# An antibody Fv against a ribbon-helix-helix antitoxin

The target is a ribbon-helix-helix domain protein from Eubacteriales, the antitoxin component of a toxin-antitoxin system (the sequence may cover just one domain).

Target sequence: MVKDAYDMFFKNISMQFHDDSLVNALVEDAEELAKYGEKRVALENFLENVLANEVTISKEAVTLAEKAFSDAPNDYDIEIINELKKTDVT

Starting Fv, with each chain numbered sequentially: VH: QVQLVQSGAEVKKPGASVKVSCKASGYRFRSYSAHWVRQAPGQRPEWMGWIFFYINIIKYSQKFQDRVNLTRDTSASTVFMELINLRFEDTAIYYCIRGAGFNPWGQGTLVTVSS VL: EIVLTQSPLSLPVTLGQPASISCRSSQDLDDDDGNTNLNWFQQRPGQSPRRLIYKVSNRDSGVPDRFSGSGSGTDFTLRISRVEAEDIGVYYCMQKEDVILTFGQGTRLEIK

Predicted starting complex, target first:
């Protein structure tokens, strides 16, 4: 997983959603999973919850997430990114 | 929205076991985690453990680790807490709680241990 | 093994007046990154607890602005600027370290 893109992704999220208690809770879940598991799984978990809660993240954030997965793409992560691109109108 | 619905109240004898279910709706099950907390009458909430739905990561309270078992059924969007070798002091309301944001809480499951 | 000690344990208050609840930790709660995961919960009679404040001072969604949190290190405070009838209940501080949760003993808020 591309670490710089991962870090930039969550920095982007933090800046956009600093007052959003739902998104902050989702970030907290991802941080715990990254601590006990893998950062790739943490990013997958966060993005699944973004989709499930209909949170609109920026086009820049979607691009960063795609870049974070780019070193070892798989069908699951590609599907997540494609779903995010369908909902990103900004 | 996200909801956690727990199984109904139970009355048990000392030495028995109880298995409380917690069914999630309104989110993708594998993407959430859950805490289990109990609250005896007039007492503070007491953390029992935590389970992550996506991968099999489970953490237990040191106090309960020999008697509690957390499991999940991802196809049913359900987590389970089993507590064995019940004692009178295990009488409490048992809650499942969404790990992120502590919202929602399940409605609670009263477990009464009496002879 | 963090212990959270709340004071007072019972807080009688007149409607419309301010209330303050203290939470003291046995250990410094600031993590290596300077973050402090100290939270406040409200439990109304017959209900499950509801989070009011997270990370010391951030109000949760839908929490009225009369609730505020402050503090650092080992000493933390929940303040209600003007108590309303629906504020009756028990207030808990709670510390989260990783996924481990530790609750204070609670402060029961009552109307005089």
């Amino acid at each position: 997983m591309v670490k710089d893109a991962y870090d930039m992704f969550f920095k982007n999220i933090s800046m956009q959603f600093h007052d959003d208690s739902l998104v902050n809770a989702l970030v907290e879940d991802a941080e715990e999973l990254a601590k006990y598991g893998e950062k790739r799984v943490a990013l997958e978990n966060f993005l699944e919850n973004v989709l499930a809660n209909e949170v609109t993240i920026s086009k820049e954030a979607v691009t960063l997430a795609e870049k974070a997965f780019s070193d070892a793409p798989n069908d699951y992560d590609i599907e997540i990114i494609n779903e995010l691109k369908k909902t990103d109108v900004t | 929205q996200v909801q956690l619905v727990q199984s109904g109240a139970e009355v048990k004898k000392p030495g028995a076991s109880v298995k409380v279910s917690c069914k999630a709706s309104g989110y993708r099950f594998r993407s959430y985690s859950a805490h289990w907390v109990r609250q005896a009458p007039g007492q503070r909430p007491e953390w029992m453990g935590w389970i992550f739905f996506y991968i099999n990561i489970i953490k237990y309270s040191q106090k309960f680790q020999d008697r509690v078992n957390l499991t999940r059924d991802t196809s049913a969007s359900t987590v389970f807490m089993e507590l064995i070798n019940l004692r009178f002091e295990d009488t409490a309301i048992y809650y499942c709680i969404r790990g992120a944001g502590f919202n929602p809480w399940g409605q609670g499951t009263l477990v009464t241990v009496s002879s | 093994e963090i212990v959270l000690t709340q004071s007072p344990l019972s807080l009688p208050v007149t409607l419309g007046q301010p209330a303050s609840i203290s939470c003291r930790s046995s250990q410094d709660l600031d993590d290596d990154d300077g973050n402090t995961n100290l939270n406040w919960f409200q439990q109304r009679p017959g209900q499950s607890p509801r989070r009011l404040i997270y990370k010391v001072s951030n109000r949760d969604s839908g929490v009225p602005d009369r609730f505020s949190g402050s503090g650092s290190g080992t000493d933390f405070t929940l303040r209600i600027s003007r108590v309303e009838a629906e504020d009756i209940g028990v207030y808990y501080c709670m510390q989260k370290e990783d996924v481990i949760l530790t609750f204070g003993q609670g402060t029961r808020l009552e109307i005089k």

All structures and binding effects described here come from a prediction model, and none has been measured at the bench.

## The CDR3 loops

Step 1 makes the replacement L:L101Y in CDR-L3, and predicted affinity is higher than for the starting design. (H: and L: mark the antibody's heavy and light chains; residues without a prefix belong to the target.) With leucine here, the model cannot place the antibody on the target with confidence. With tyrosine, it finds a hydrogen bond to E32, on a target helix. Leucine has no polar group to offer a carboxylate, whereas tyrosine carries a hydroxyl at the end of a rigid ring, which plausibly gives the loop an anchor. This design becomes the parent, the best so far and the one on which the next replacement is made and judged.

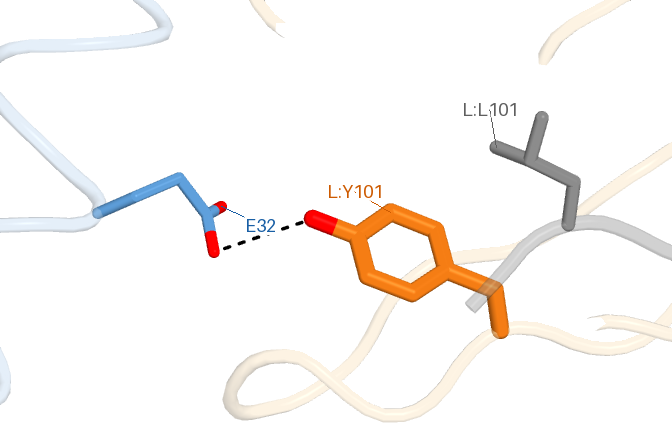
L:L101Y beside target E32, with the old side chain in gray, the new one in orange and target residues in blue. Dashes in these pictures mark polar contacts in a single prediction; a bond that most other predictions lack is treated as absent in the text.

Step 2 tries H:A100R in CDR-H3, and predicted affinity is far lower. The parent's alanine rests against A25 while its backbone hydrogen-bonds to D29. With arginine, no reliable binding arrangement emerges. A positive charge might seem a good match for this acidic helix, but a backbone hydrogen bond requires close approach, and there is probably no room for so long a side chain. The alanine stays.

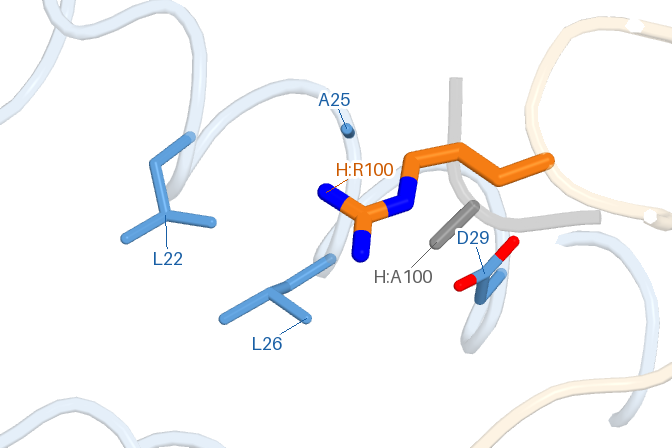
H:A100R shown with target L22, A25, L26 and D29.

In step 3, H:R98H gives lower predicted affinity. This arginine, at the base of CDR-H3, has no consistent contact with the target, yet with histidine the model is no longer sure how the antibody sits. Direct contacts do not explain the result. An arginine at this spot often supports the loop's shape in antibodies, and it may do so here. The parent keeps H:R98.

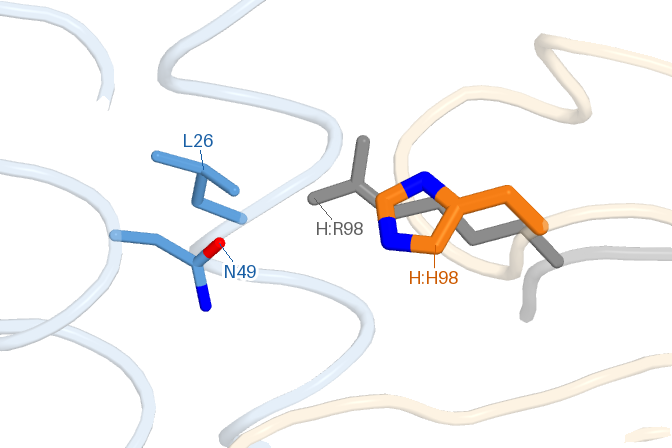
H:R98H with target L26 and N49.

Step 4 introduces H:G101R, also in CDR-H3, and the predicted affinity is much lower. The glycine only grazes A25 and E28, and the arginine variant cannot be placed with any certainty. As at the neighboring position, the likely problem is bulk where the loop runs close to the helix, and the nearby negative charge of E28 does not make up for it. The replacement is dropped.

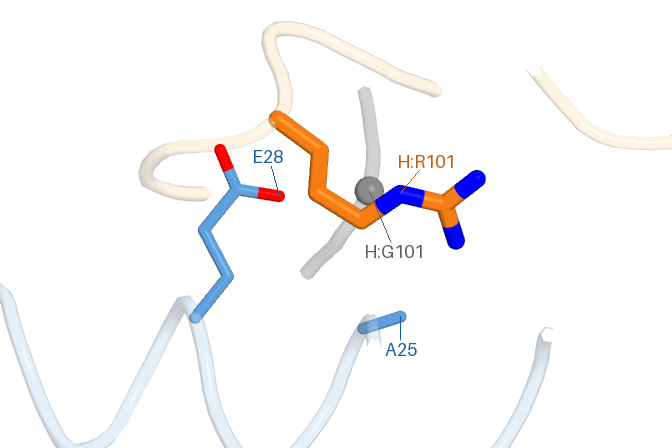
H:G101R next to target A25 and E28.

Step 5 tests H:G101S at the same position and yields higher predicted affinity. Where glycine made only glancing contact, serine settles against A25. Elsewhere, a salt bridge between L:K96 and E32 disappears, but the design comes out ahead regardless. Taken together, glycine, serine and arginine suggest a shallow space that accepts a small side chain and excludes a large one. Serine may also make the loop less flexible than glycine does. H:S101 joins the parent.

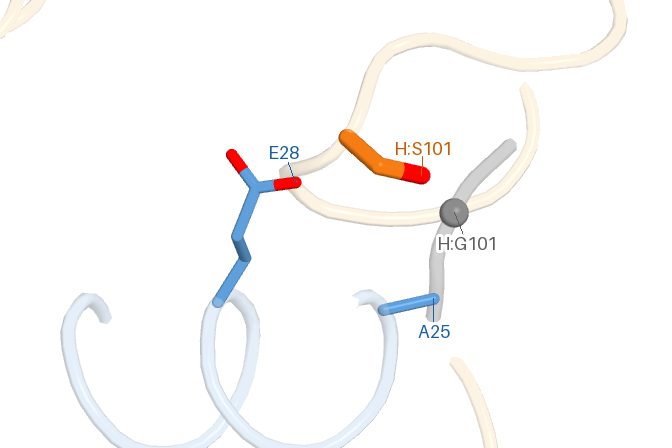
H:G101S next to target A25 and E28.

## CDR-H1, CDR-H2 and CDR-L2

With step 6, H:S33T in CDR-H1, predicted affinity is higher again. The serine hydrogen-bonds to D29 through both its backbone and its side chain, whereas the threonine in this model merely brushes E32. The backbone of H:S31 gains a hydrogen bond to N49, while H:Y54 loses its contact with V41 and H:S101 its contact with A25.

These exchanges do not readily account for the improvement. Threonine retains a hydroxyl and adds a methyl branch that restricts its conformations, so it may change how the loop sits. H:T33 is carried forward.

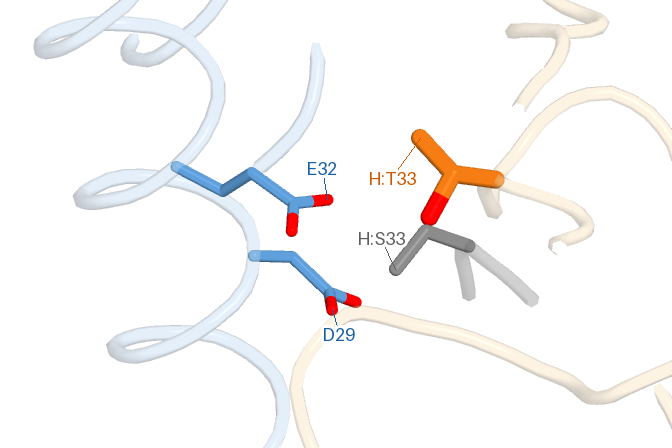
H:S33T with target D29 and E32.

Step 7 makes H:I57R in CDR-H2, and the model predicts far lower affinity. Isoleucine lies against V41 and against E38, a target loop residue. Arginine keeps only a slight contact with E38 and forms no salt bridge to it. A new hydrogen bond from the H:S31 backbone to N45 is not enough to compensate. The position appears to need a compact nonpolar side chain, a reminder that a glutamate can offer its carbon stem for packing as well as its charge. The parent is unchanged.

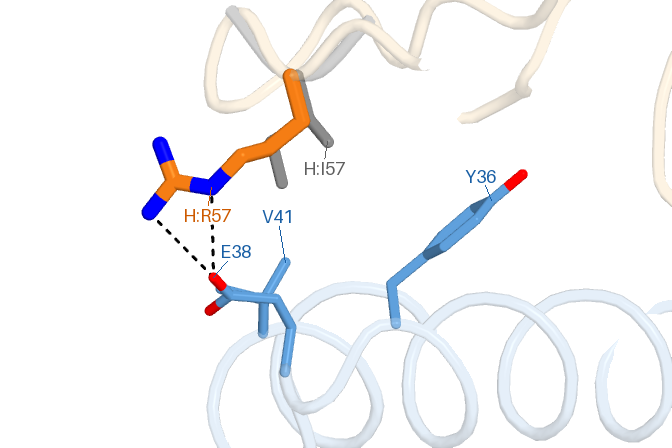
H:I57R among target Y36, E38 and V41.

Step 8 brings L:S61R to CDR-L2, with a much lower predicted affinity. Serine sits at the fringe of the interface, just reaching S21, and arginine makes similarly faint contact with S21 and L22. The larger change is that the antibody moves on the target, and H:H35 loses its hydrogen bond to E32. A bulky residue at the rim may therefore disturb contacts near the center. Serine is retained.

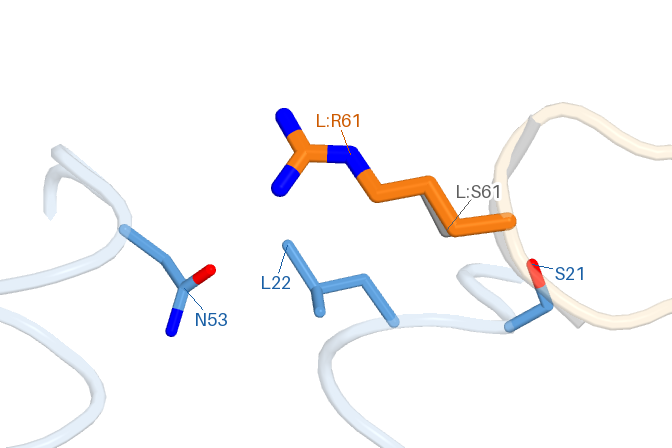
L:S61R with target S21, L22 and N53, the old binder overlaid on the new pose.

## CDR-H2 and CDR-L3

For step 9, H:Y54L in CDR-H2, predicted affinity comes out higher. Tyrosine both hydrogen-bonds to the target's Y76 and presses against it, while leucine hardly reaches that residue. The design thus improves while giving up contacts, and the contacts alone cannot say why. One possibility is that the large ring hinders the fit of the rest of the loop. H:L54 enters the parent.

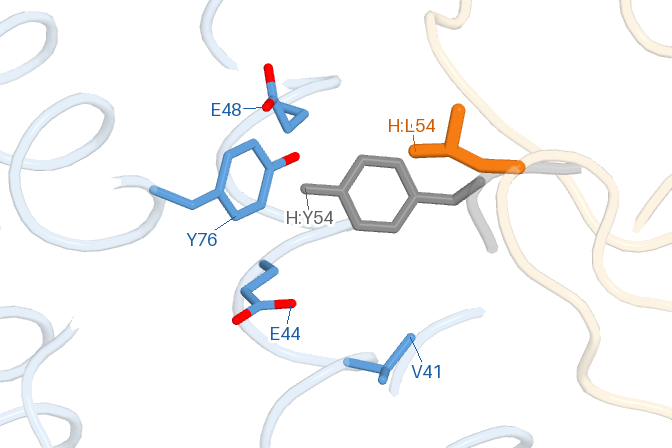
H:Y54L surrounded by target V41, E44, E48 and Y76.

Step 10 is L:E97L in CDR-L3, which leaves predicted affinity lower. Glutamate and leucine each make only marginal contact with K35, so no specific bond is seen to break. Glutamate could still attract the lysine at a distance, or simply suit a solvent-exposed spot better than a hydrophobic residue does. Both explanations are inferences. The glutamate remains.

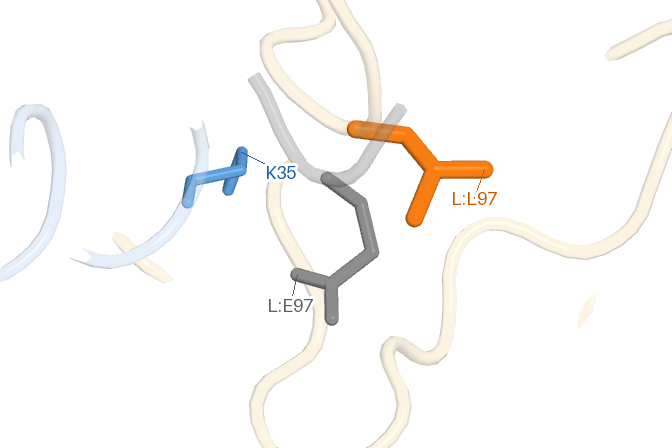
L:E97L near target K35.

Step 11 tries H:L54N, and predicted affinity is about the same. Leucine's faint contact with Y76 gives way to equally faint contacts between asparagine and N45 and E48. In CDR-H1, H:R28 gains a hydrogen bond to N49 and H:Y32 comes to rest on A25 and L26, while the H:S31 backbone loses its bond to N49. Since a polar side chain does as well as a nonpolar one of similar size, leucine's advantage over tyrosine probably owes more to size than to hydrophobicity. With no clear gain, the parent keeps leucine.

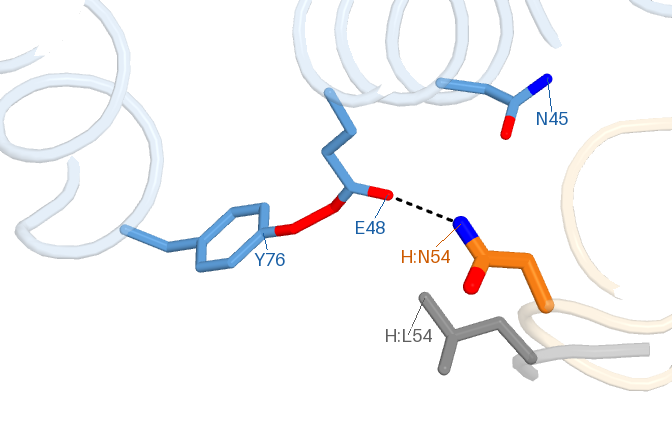
H:L54N with target N45, E48 and Y76.

In step 12, L:Y101H results in lower predicted affinity. In the current parent, this CDR-L3 tyrosine hydrogen-bonds to E32 and K35 and lies against Y36. Histidine manages only a light touch on E32. A new salt bridge from H:R28 to E48 and a new backbone hydrogen bond from L:E97 to K35 do not offset the loss. Histidine is aromatic and can form hydrogen bonds, but it is shorter. Along with the starting leucine, it suggests that the site needs both tyrosine's reach and its polar tip. L:Y101 stays.

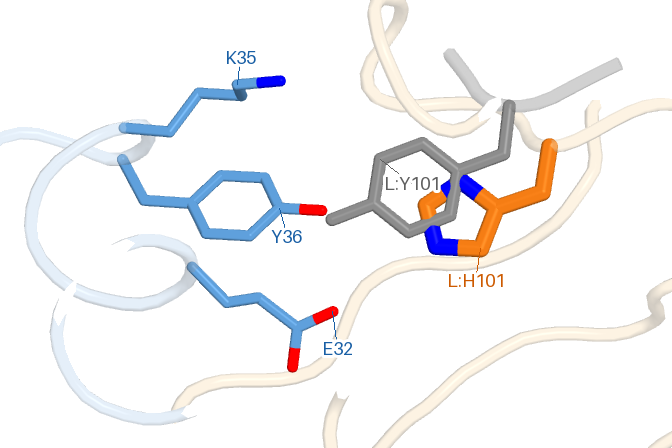
L:Y101H with target E32, K35 and Y36.

## CDR-H2 and CDR-H3

Step 13 places H:F53P in CDR-H2, and higher affinity is predicted. Neither phenylalanine nor proline makes lasting contact with the target. Around them, H:Y32 gains contact with L26, the H:S31 backbone loses its hydrogen bond to N49, and H:I57 comes away from V41. Any benefit is presumably indirect. Proline restricts the backbone and could hold the loop in a useful shape, though the contacts do not establish this. The proline becomes part of the parent.

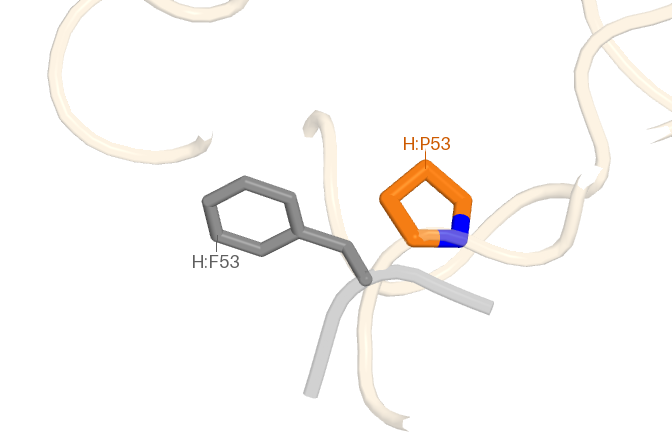
H:F53P, with no target residue near enough to be drawn.

Step 14, H:N103D in CDR-H3, leaves predicted affinity essentially unchanged. Neither residue engages the target in a consistent way. Aspartate has nearly the shape of asparagine, and its negative charge is probably too far from the acidic helix to matter much. The replacement is not adopted.

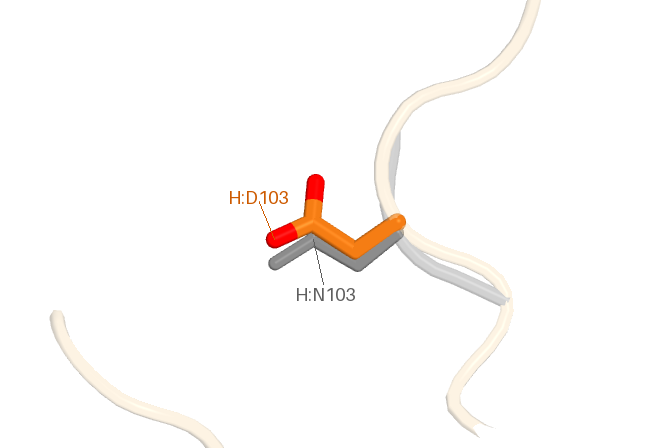
H:N103D, which has no target residue close enough to show.

Step 15 repeats H:L54N, now with proline next door, and predicted affinity again holds roughly level. Here leucine just reaches N45, and asparagine just reaches E48. The same result in two parents supports the view that this position is peripheral and accepts a medium-sized side chain of either polarity. Leucine is kept.

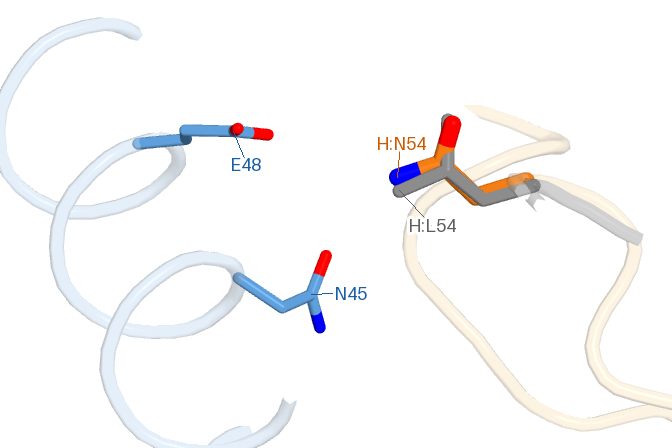
H:L54N beside target N45 and E48.

Step 16 makes H:I57L, and the predicted affinity is similar to the parent's. Leucine rests against E38 just as isoleucine does. Elsewhere, L:Y54 gains contact with E28, and H:S31 loses a hydrogen bond to N49. Set beside the arginine of step 7, this suggests that aliphatic character matters more here than the exact branching. The parent retains isoleucine.

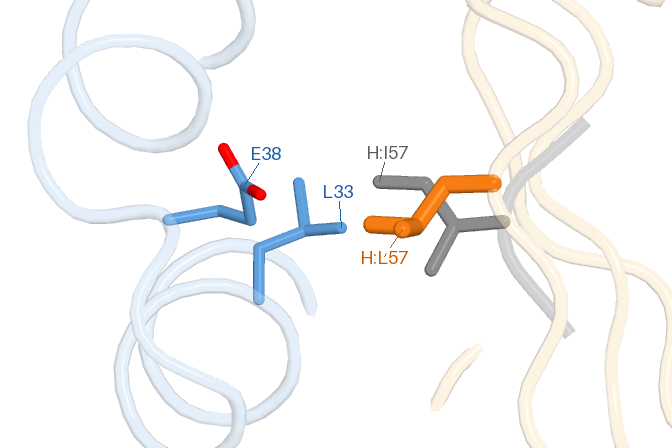
H:I57L with target L33 and E38.

## The assembled interface

The best design overall is the one from step 13, carrying H:S33T, H:F53P, H:Y54L, H:G101S and L:L101Y. Its predicted affinity is far higher than that of the starting Fv, and the model is confident about its interface.

Final Fv: VH: QVQLVQSGAEVKKPGASVKVSCKASGYRFRSYTAHWVRQAPGQRPEWMGWIFPLINIIKYSQKFQDRVNLTRDTSASTVFMELINLRFEDTAIYYCIRGASFNPWGQGTLVTVSS VL: EIVLTQSPLSLPVTLGQPASISCRSSQDLDDDDGNTNLNWFQQRPGQSPRRLIYKVSNRDSGVPDRFSGSGSGTDFTLRISRVEAEDIGVYYCMQKEDVIYTFGQGTRLEIK

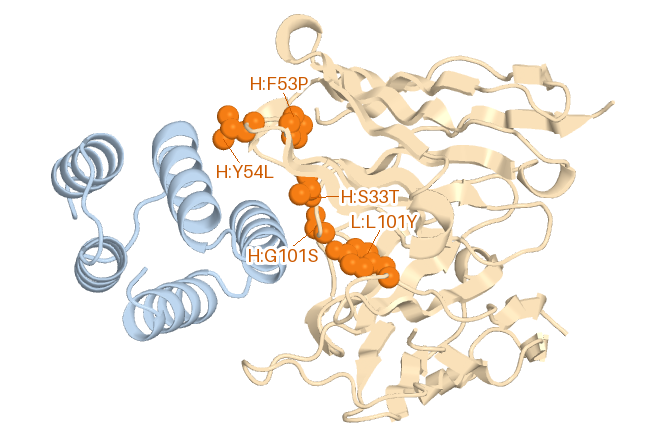
The whole final complex, with the target in pale blue, the binder in pale orange and side chains that differ from the start as orange spheres.

In this model H:T33 hydrogen-bonds to D29 through backbone and side chain, and H:S101 lies against A25, although neither contact appeared in step 6. Individual contacts come and go between models, so a single gain or loss is weak evidence.

## What the target wants from a binder

The predictions favor a binder that fits closely along the target helix running from N24 to Y36. At its center, E32 takes hydrogen bonds from the aromatic side chains of L:Y101 and H:W50, and tyrosine is preferred over leucine or histidine at L:101. D29 and A25 are met by small residues: H:T33, H:A100 and H:S101. The helix's other acids pair with light-chain bases, E28 with L:R51 and L:K96, and E31 with L:K55. Further along, K35 and Y36 bond to the backbone of L:K96 and L:V99, respectively.

Beside this helix, the models favor nonpolar packing, with H:F52 against L33 and V41, H:I55 against V41, and isoleucine or leucine at H:57 against E38. On the other side of the heavy-chain footprint, H:Y32 covers L26, H:S31 hydrogen-bonds to N45 and N49, and H:R28 bonds to N49. Many of these residues were never varied, so their roles rest on the modelled structure alone.

Among positions with little or no direct contact, the predictions prefer proline at H:53, a medium-sized residue at H:54, arginine at H:98 and glutamate at L:97. Above all, they argue against adding arginine simply because the target is acidic: at H:57, H:100, H:101 and L:61, it makes predicted affinity much lower.